Client: An arginine on a helix of the bacterial large ribosomal subunit protein uL22 meets both the framework and CDR3 of my nanobody.

The target is: MEYQATTKYIRTSTRKVRLIADAIRGKRVDRAIAILAMTPKIAAEPILKTLLSAIANAKKTVADAHTLGITQIIVMGGPVMKRFHAVSRGMAHAYKKRMTHVKIVIEEKGDQPSSKAGK

The starting binder is: DVQLQESGGGSVQAGGSLTLSCTASGLIFSLNSMGWYRQAPGKERELIATIFPRGIIDYKDSVQGRFIITRDNTGDNTKSTVTLQMNRLKPEDTAVYYCNTYDPLRNRDTWGQGTRVTVSS

In silico complex, binder last:
Amino acid sequence: MEYQATTKYIRTSTRKVRLIADAIRGKRVDRAIAILAMTPKIAAEPILKTLLSAIANAKKTVADAHTLGITQIIVMGGPVMKRFHAVSRGMAHAYKKRMTHVKIVIEEKGDQPSSKAGK
Amino acid sequence: DVQLQESGGGSVQAGGSLTLSCTASGLIFSLNSMGWYRQAPGKERELIATIFPRGIIDYKDSVQGRFIITRDNTGDNTKSTVTLQMNRLKPEDTAVYYCNTYDPLRNRDTWGQGTRVTVSS
Repeated sequence: MEYQATTKYIRTSTRKVRLIADAIRGKRVDRAIAILAMTPKIAAEPILKTLLSAIANAKKTVADAHTLGITQIIVMGGPVMKRFHAVSRGMAHAYKKRMTHVKIVIEEKGDQPSSKAGK
Repeated sequence: DVQLQESGGGSVQAGGSLTLSCTASGLIFSLNSMGWYRQAPGKERELIATIFPRGIIDYKDSVQGRFIITRDNTGDNTKSTVTLQMNRLKPEDTAVYYCNTYDPLRNRDTWGQGTRVTVSS
């Protein structure tokens, strides 16, 4: 059983989002929350919100959703938004602002090795 | 290195309350998550409550509303205490309870030695 959430139109570069996504891919969701919550980067917040949304969706069906694993985290470039700066001497300056989409999939991983938990 | 010291275990009648305490020293607490696991005889260790950085908290459904996790930070990142208030205890809560801290920077768990909680029917 898989559960998912998507956040679209994140105003952070796809590269920055991918770096953080790579740090949490494959991790148990409680570990991923710990990593994201300590990460001081702006890109971590929309990823954390997306993960918490996927967990909320899972909790509608399973009791212990925070022990699920992140099996997919997909970062896609979205539509490029054209932006214009305030003009100087009647000149307009066009620039691009890339939008990023993140999809997170969590599911039960039946054969995932458990971390050593002590006695 | 991080060291954990647990206290507060014991025996109690069903419906009673106990408070577990775990003091962590030697870690940067504001960056680490801390939590409680338990292991009943013949069963796998299970996560029951976690407090994450920035005050994010999660509970296992079977303890939600009965158990309360809180954290007291010193602000200098050298010592922290996490408390698990356990109310309306049931015989199925009988287990050895372990304090855990997770350091995401090092991908490292630290565990306490465990404290036994026994709930009589």

How do they fit together?

Consultant: Numbering sequentially along each chain, that is target R31, which meets binder Y37, Y102 and D109. Nearby, CDR2 and CDR3 cover a nonpolar target patch of I33, A34, I35, A37 and M38. Every structure, gain, loss and tie here is computed rather than measured.

Client: With that binder as the template, do F52A, P53S and N107G damage the interface?

Consultant: Yes, predicted binding suffers greatly. Binder F52 lies against target D30, I33 and A34, and P53 against target A37, while N107 has no steady partner. The variant finds no reliable pose. Losing the ring plausibly uncovers the patch, but no swap is isolated.

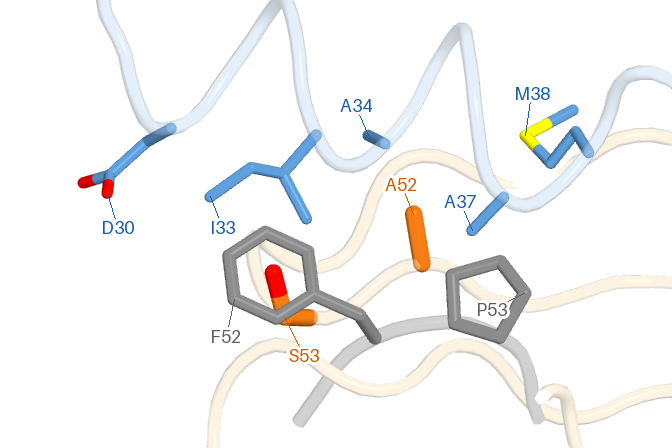
F52A and P53S near target D30, I33, A34 and A37, with old side chains gray, new ones orange and target residues blue. Dashes in these pictures mark polar contacts in a single prediction; the text goes by what most predictions agree on, which may be fewer bonds.

Client: Is it correct that F52V, I56F and Y102E outperform the template?

Consultant: Incorrect; the design is predicted to do far worse. In the template, F52 and I56 share target I33, and Y102 rests on target R31 and A34. No dependable pose remains. Glutamate could attract arginine, but apparently cannot rescue this combination.

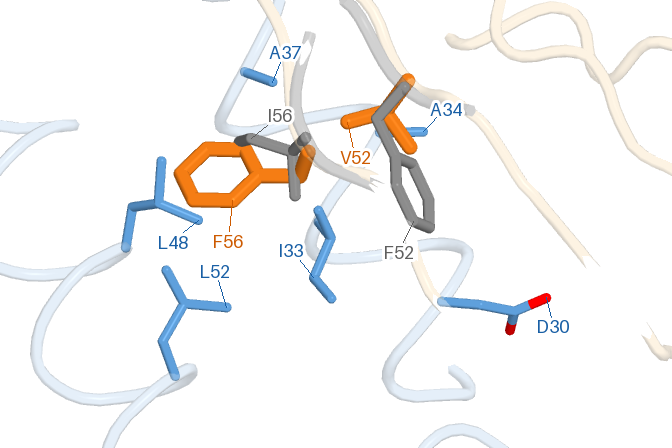
F52V and I56F, laid onto the earlier pose, near target D30, I33, A34 and L48.

Client: What would you anticipate from F52W, D58L and L105I?

Consultant: A large predicted decline. The pose shifts, and W52 keeps only target I33. L58 trades a salt bridge to target K59 and a hydrogen bond to H66 for contact with target I55, while I105 loses target M38. Binder I56 gains target L52, but Y37 and P53 lose their links to target R28 and A37.

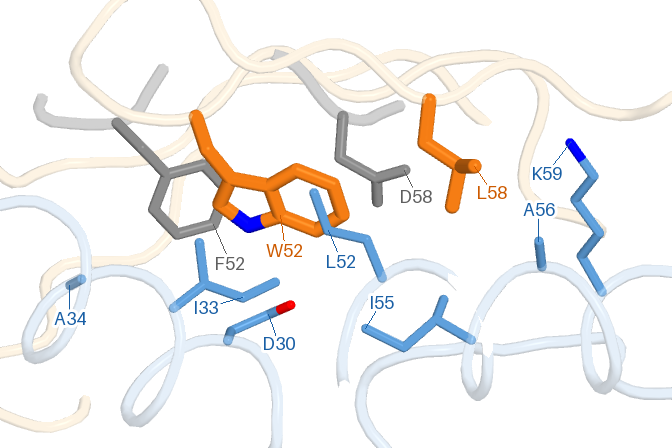
F52W and D58L near target I33, I55 and K59.

Client: Does Y102R alone harm the interface?

Consultant: Yes, binding likely suffers severely. The tyrosine's packing on target R31 and A34 gives way to an uncertain pose. Replacing a ring with a positive charge beside R31 may both remove packing and add repulsion.

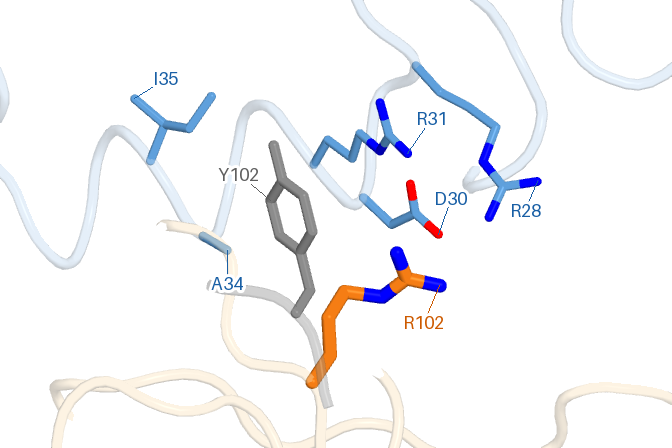
Y102R near target R28, R31 and A34.

Client: Does the design with P53A, D58I and N107D beat the template?

Consultant: It does, in the prediction, and becomes the new template. A53 keeps the proline's contact with target A37. I58 gives up the polar bonds to target K59 and H66 and lies against I33 and H66. Binder D107 now grazes target S115. Extra nonpolar cover may explain the gain, though the swaps cannot be credited separately.

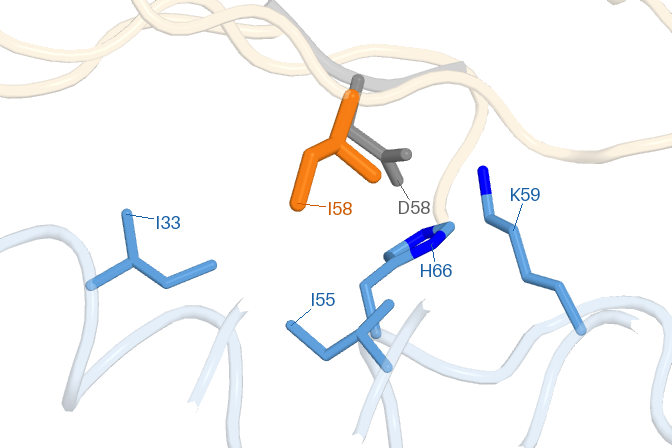
D58I near target I33, I55, K59 and H66.

Client: What do you expect from D109T on this template?

Consultant: A steep drop in modelled binding. Binder D109, in CDR3, forms a salt bridge with target R31; with threonine, no convincing pose emerges. That suggests the charge pair anchors the loop.

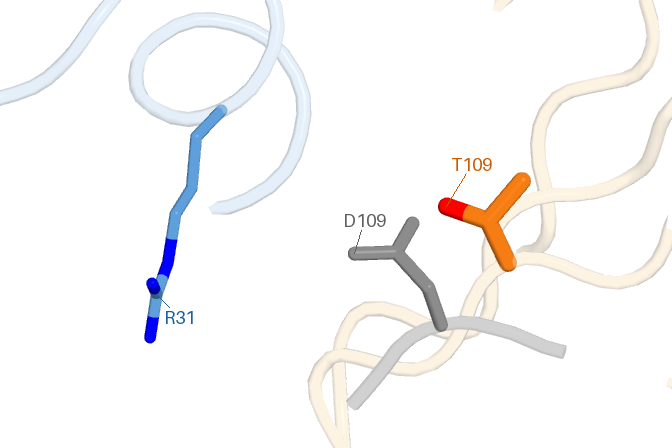
D109T beside target R31.

Client: Would Y102V damage the interface?

Consultant: Yes, predicted binding falls sharply. Valine still touches target R31 but loses A34, and binder D61 loses its backbone hydrogen bond to target A63. A small nonpolar side chain seems unable to span what the ring covers.

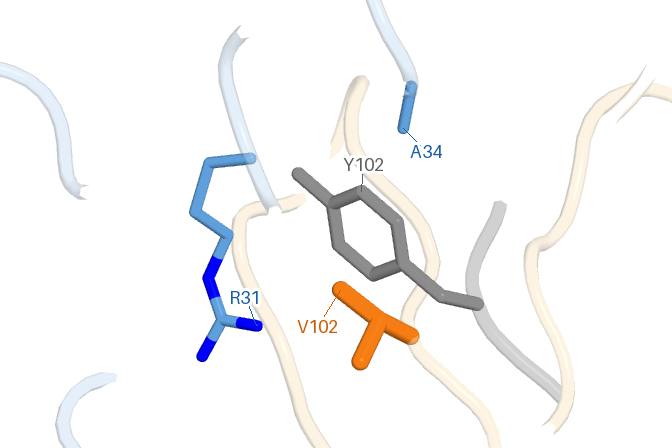
Y102V beside target R31 and A34.

Client: Is it fair to say L31I, Y59N and Y102D improve on the template?

Consultant: No, they are predicted to fall far short. Binder L31, in CDR1, rests on target M38, Y59 brushes target K59 and H66, and Y102 covers target R31 and A34. The variant cannot be placed reliably. Given the single swaps, losing Y102 is my main suspect.

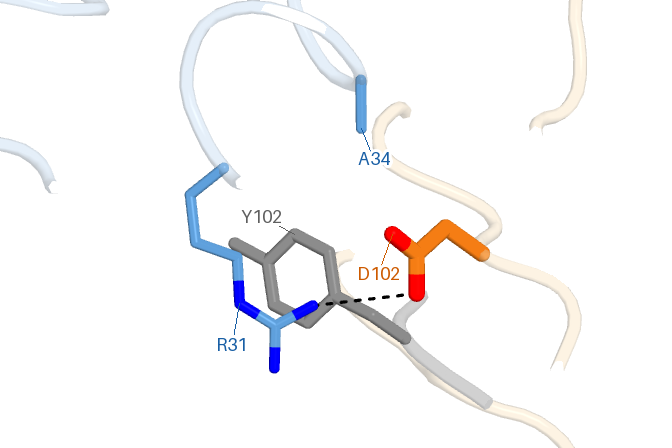
Y102D beside target R31 and A34.

Client: How would Y59L, P104Y and D109T fare?

Consultant: Far worse, by prediction. Binder P104 nestles against target A34, I35 and M38, whereas Y59 makes only glancing contact. No trustworthy pose survives. Tyrosine might crowd the proline's site, but D109T, which removes the bridge to target R31, is already very costly alone.

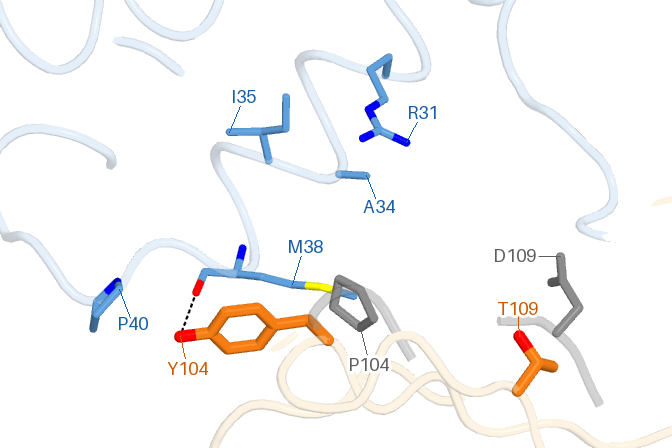
P104Y and D109T near target R31, A34, I35 and M38.

Client: Does F52Y hurt the interface?

Consultant: No, binding likely holds at about the same level. Both rings lie on target D30, I33 and A34, so the hydroxyl seems tolerated without adding anything. The template keeps F52.

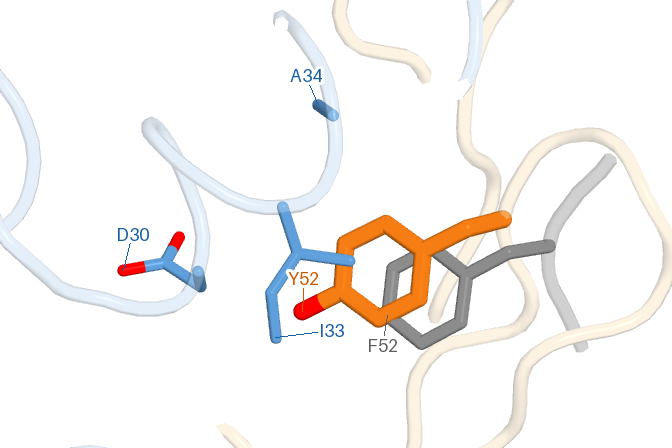
F52Y beside target D30, I33 and A34.

Client: Do I58D, Y102L and D109N outperform the template?

Consultant: No, they are expected to underperform badly. The swaps replace the side chains covering target I33, H66, R31 and A34, and leave no clear pose. Asparagine resembles aspartate in shape but cannot form the salt bridge to R31; its share of the loss is unknown.

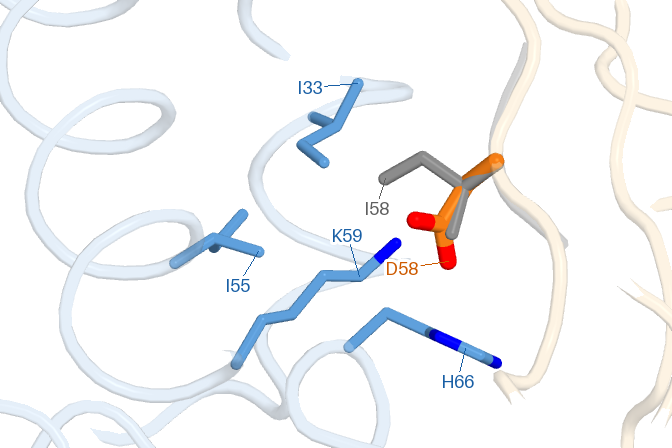
I58D, laid onto the earlier pose, near target I33, K59 and H66.

Client: What outcome would you anticipate for D109W?

Consultant: A large computed decline. The salt bridge goes, and tryptophan only skims target D30 and R31. Binder Y37 and D61 lose hydrogen bonds to target R28 and A63. Binder D107 picks up a bridge to R31 without rescuing the design, so the acid's position probably matters.

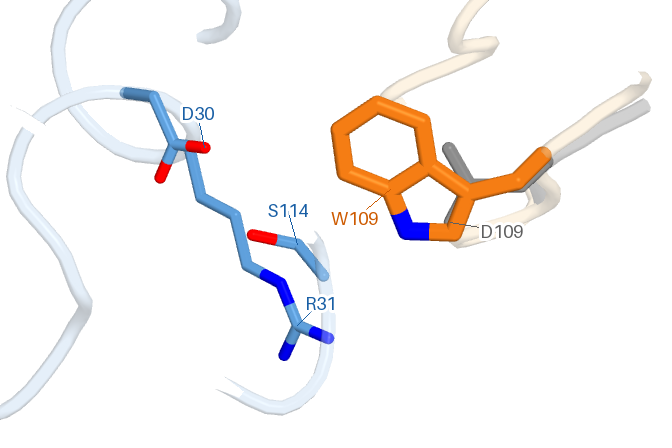
D109W near target D30, R31 and S114.

Client: Would L31F, F52W and Y102F weaken the interface?

Consultant: Yes, binding likely suffers heavily. Each new ring keeps its predecessor's partners, and W52 even adds a hydrogen bond to the backbone of target D30. However, the pose shifts and binder Y37 loses its bond to target R28. These contacts do not readily explain so large a fall.

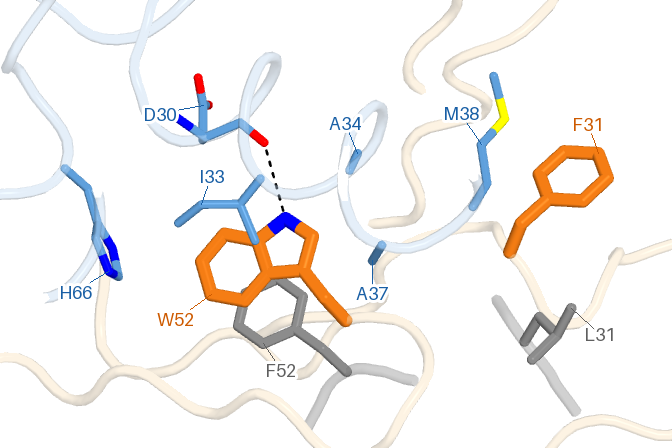
F52W and L31F near target D30, I33, A34 and M38.

Client: Is it correct that S33T beats the template?

Consultant: Incorrect; predicted performance is on par. Either side chain at this CDR1 position only brushes target A34. Binder Y37 and D61 lose their bonds to target R28 and A63 here too, so those losses alone probably do not explain the earlier declines. S33 stays.

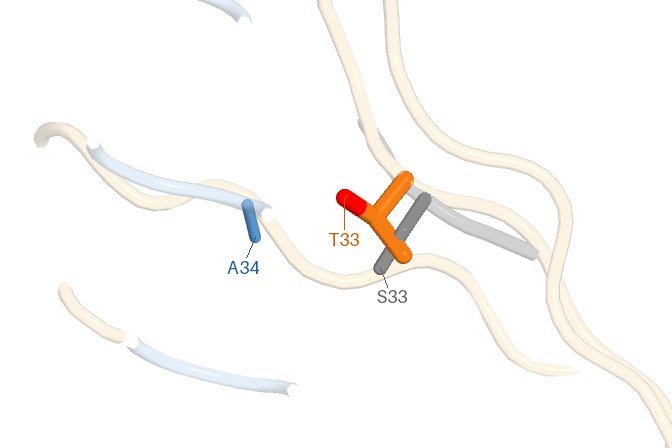
S33T beside target A34.

Client: What would you expect from I56M?

Consultant: A predicted improvement, making this the template. Binder I56, in CDR2, touches target L48 in the outgoing template; methionine reaches I33 and L52 instead. Its longer, flexible chain may fit this nonpolar surface better.

The pose also shifts. Binder Y37 gains a hydrogen bond to target R31, and D61 moves its backbone bond from target A63 to D64, bringing like charges close. Binder L47 leaves target H66, and R54 loses its salt bridge to target E45.

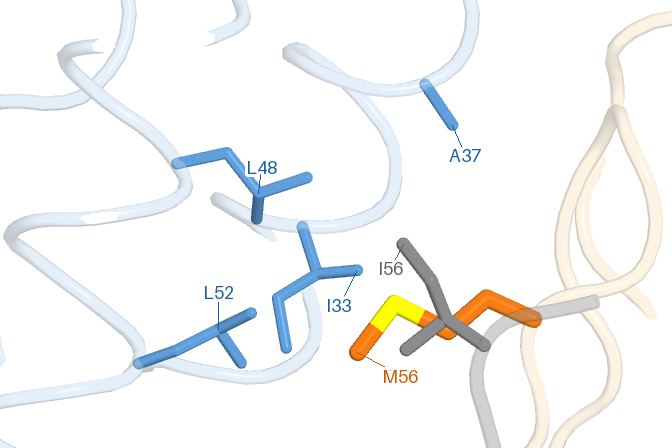
I56M near target I33, L48 and L52.

Client: Do N100G, Y102W and P104L damage the interface?

Consultant: Yes, modelled binding is far poorer. Binder N100 only grazes target R31, but Y102 and P104 together cover target R31, A34, I35 and M38. The variant has no credible pose. Bulkier side chains and a looser CDR3 backbone could both contribute.

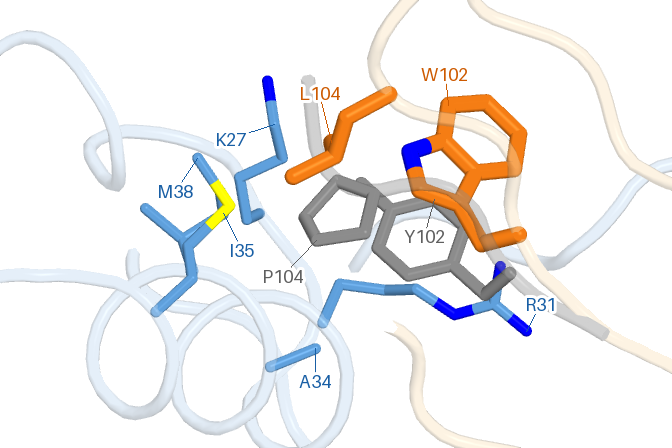
Y102W and P104L, laid onto the earlier pose, near target R31, A34, I35 and M38.

Client: Which design comes out best overall?

Consultant: The one carrying P53A, I56M, D58I and N107D. It is predicted to bind far better than the start, with moderate confidence in its interface.

Its sequence is: DVQLQESGGGSVQAGGSLTLSCTASGLIFSLNSMGWYRQAPGKERELIATIFARGMIIYKDSVQGRFIITRDNTGDNTKSTVTLQMNRLKPEDTAVYYCNTYDPLRDRDTWGQGTRVTVSS

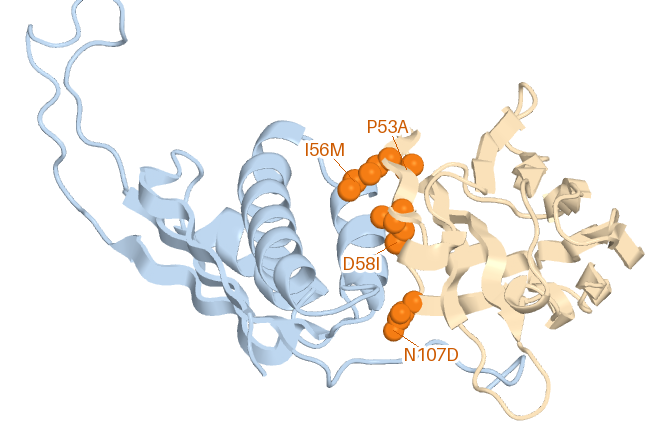
The final complex, with the target pale blue, the binder pale orange and side chains that differ from the start as orange spheres.

Client: So what does this target want from a binder?

Consultant: The predictions favor meeting target R31 with an aspartate at binder 109 and a tyrosine at 102, whose ring also covers target A34. At binder 52, phenylalanine or tyrosine suits target D30, I33 and A34. Methionine is favored at 56, against target I33 and L52. Binder I58, against target H66, has support only together with A53 and D107. Binder L31, P104 and L105 give target M38 nonpolar cover, though none is varied alone.

The predictions argue against removing the charge at 109 or putting a small or positive side chain at 102. Shrinking F52, enlarging it to tryptophan and replacing P104 also look risky, though that evidence comes only from combined swaps.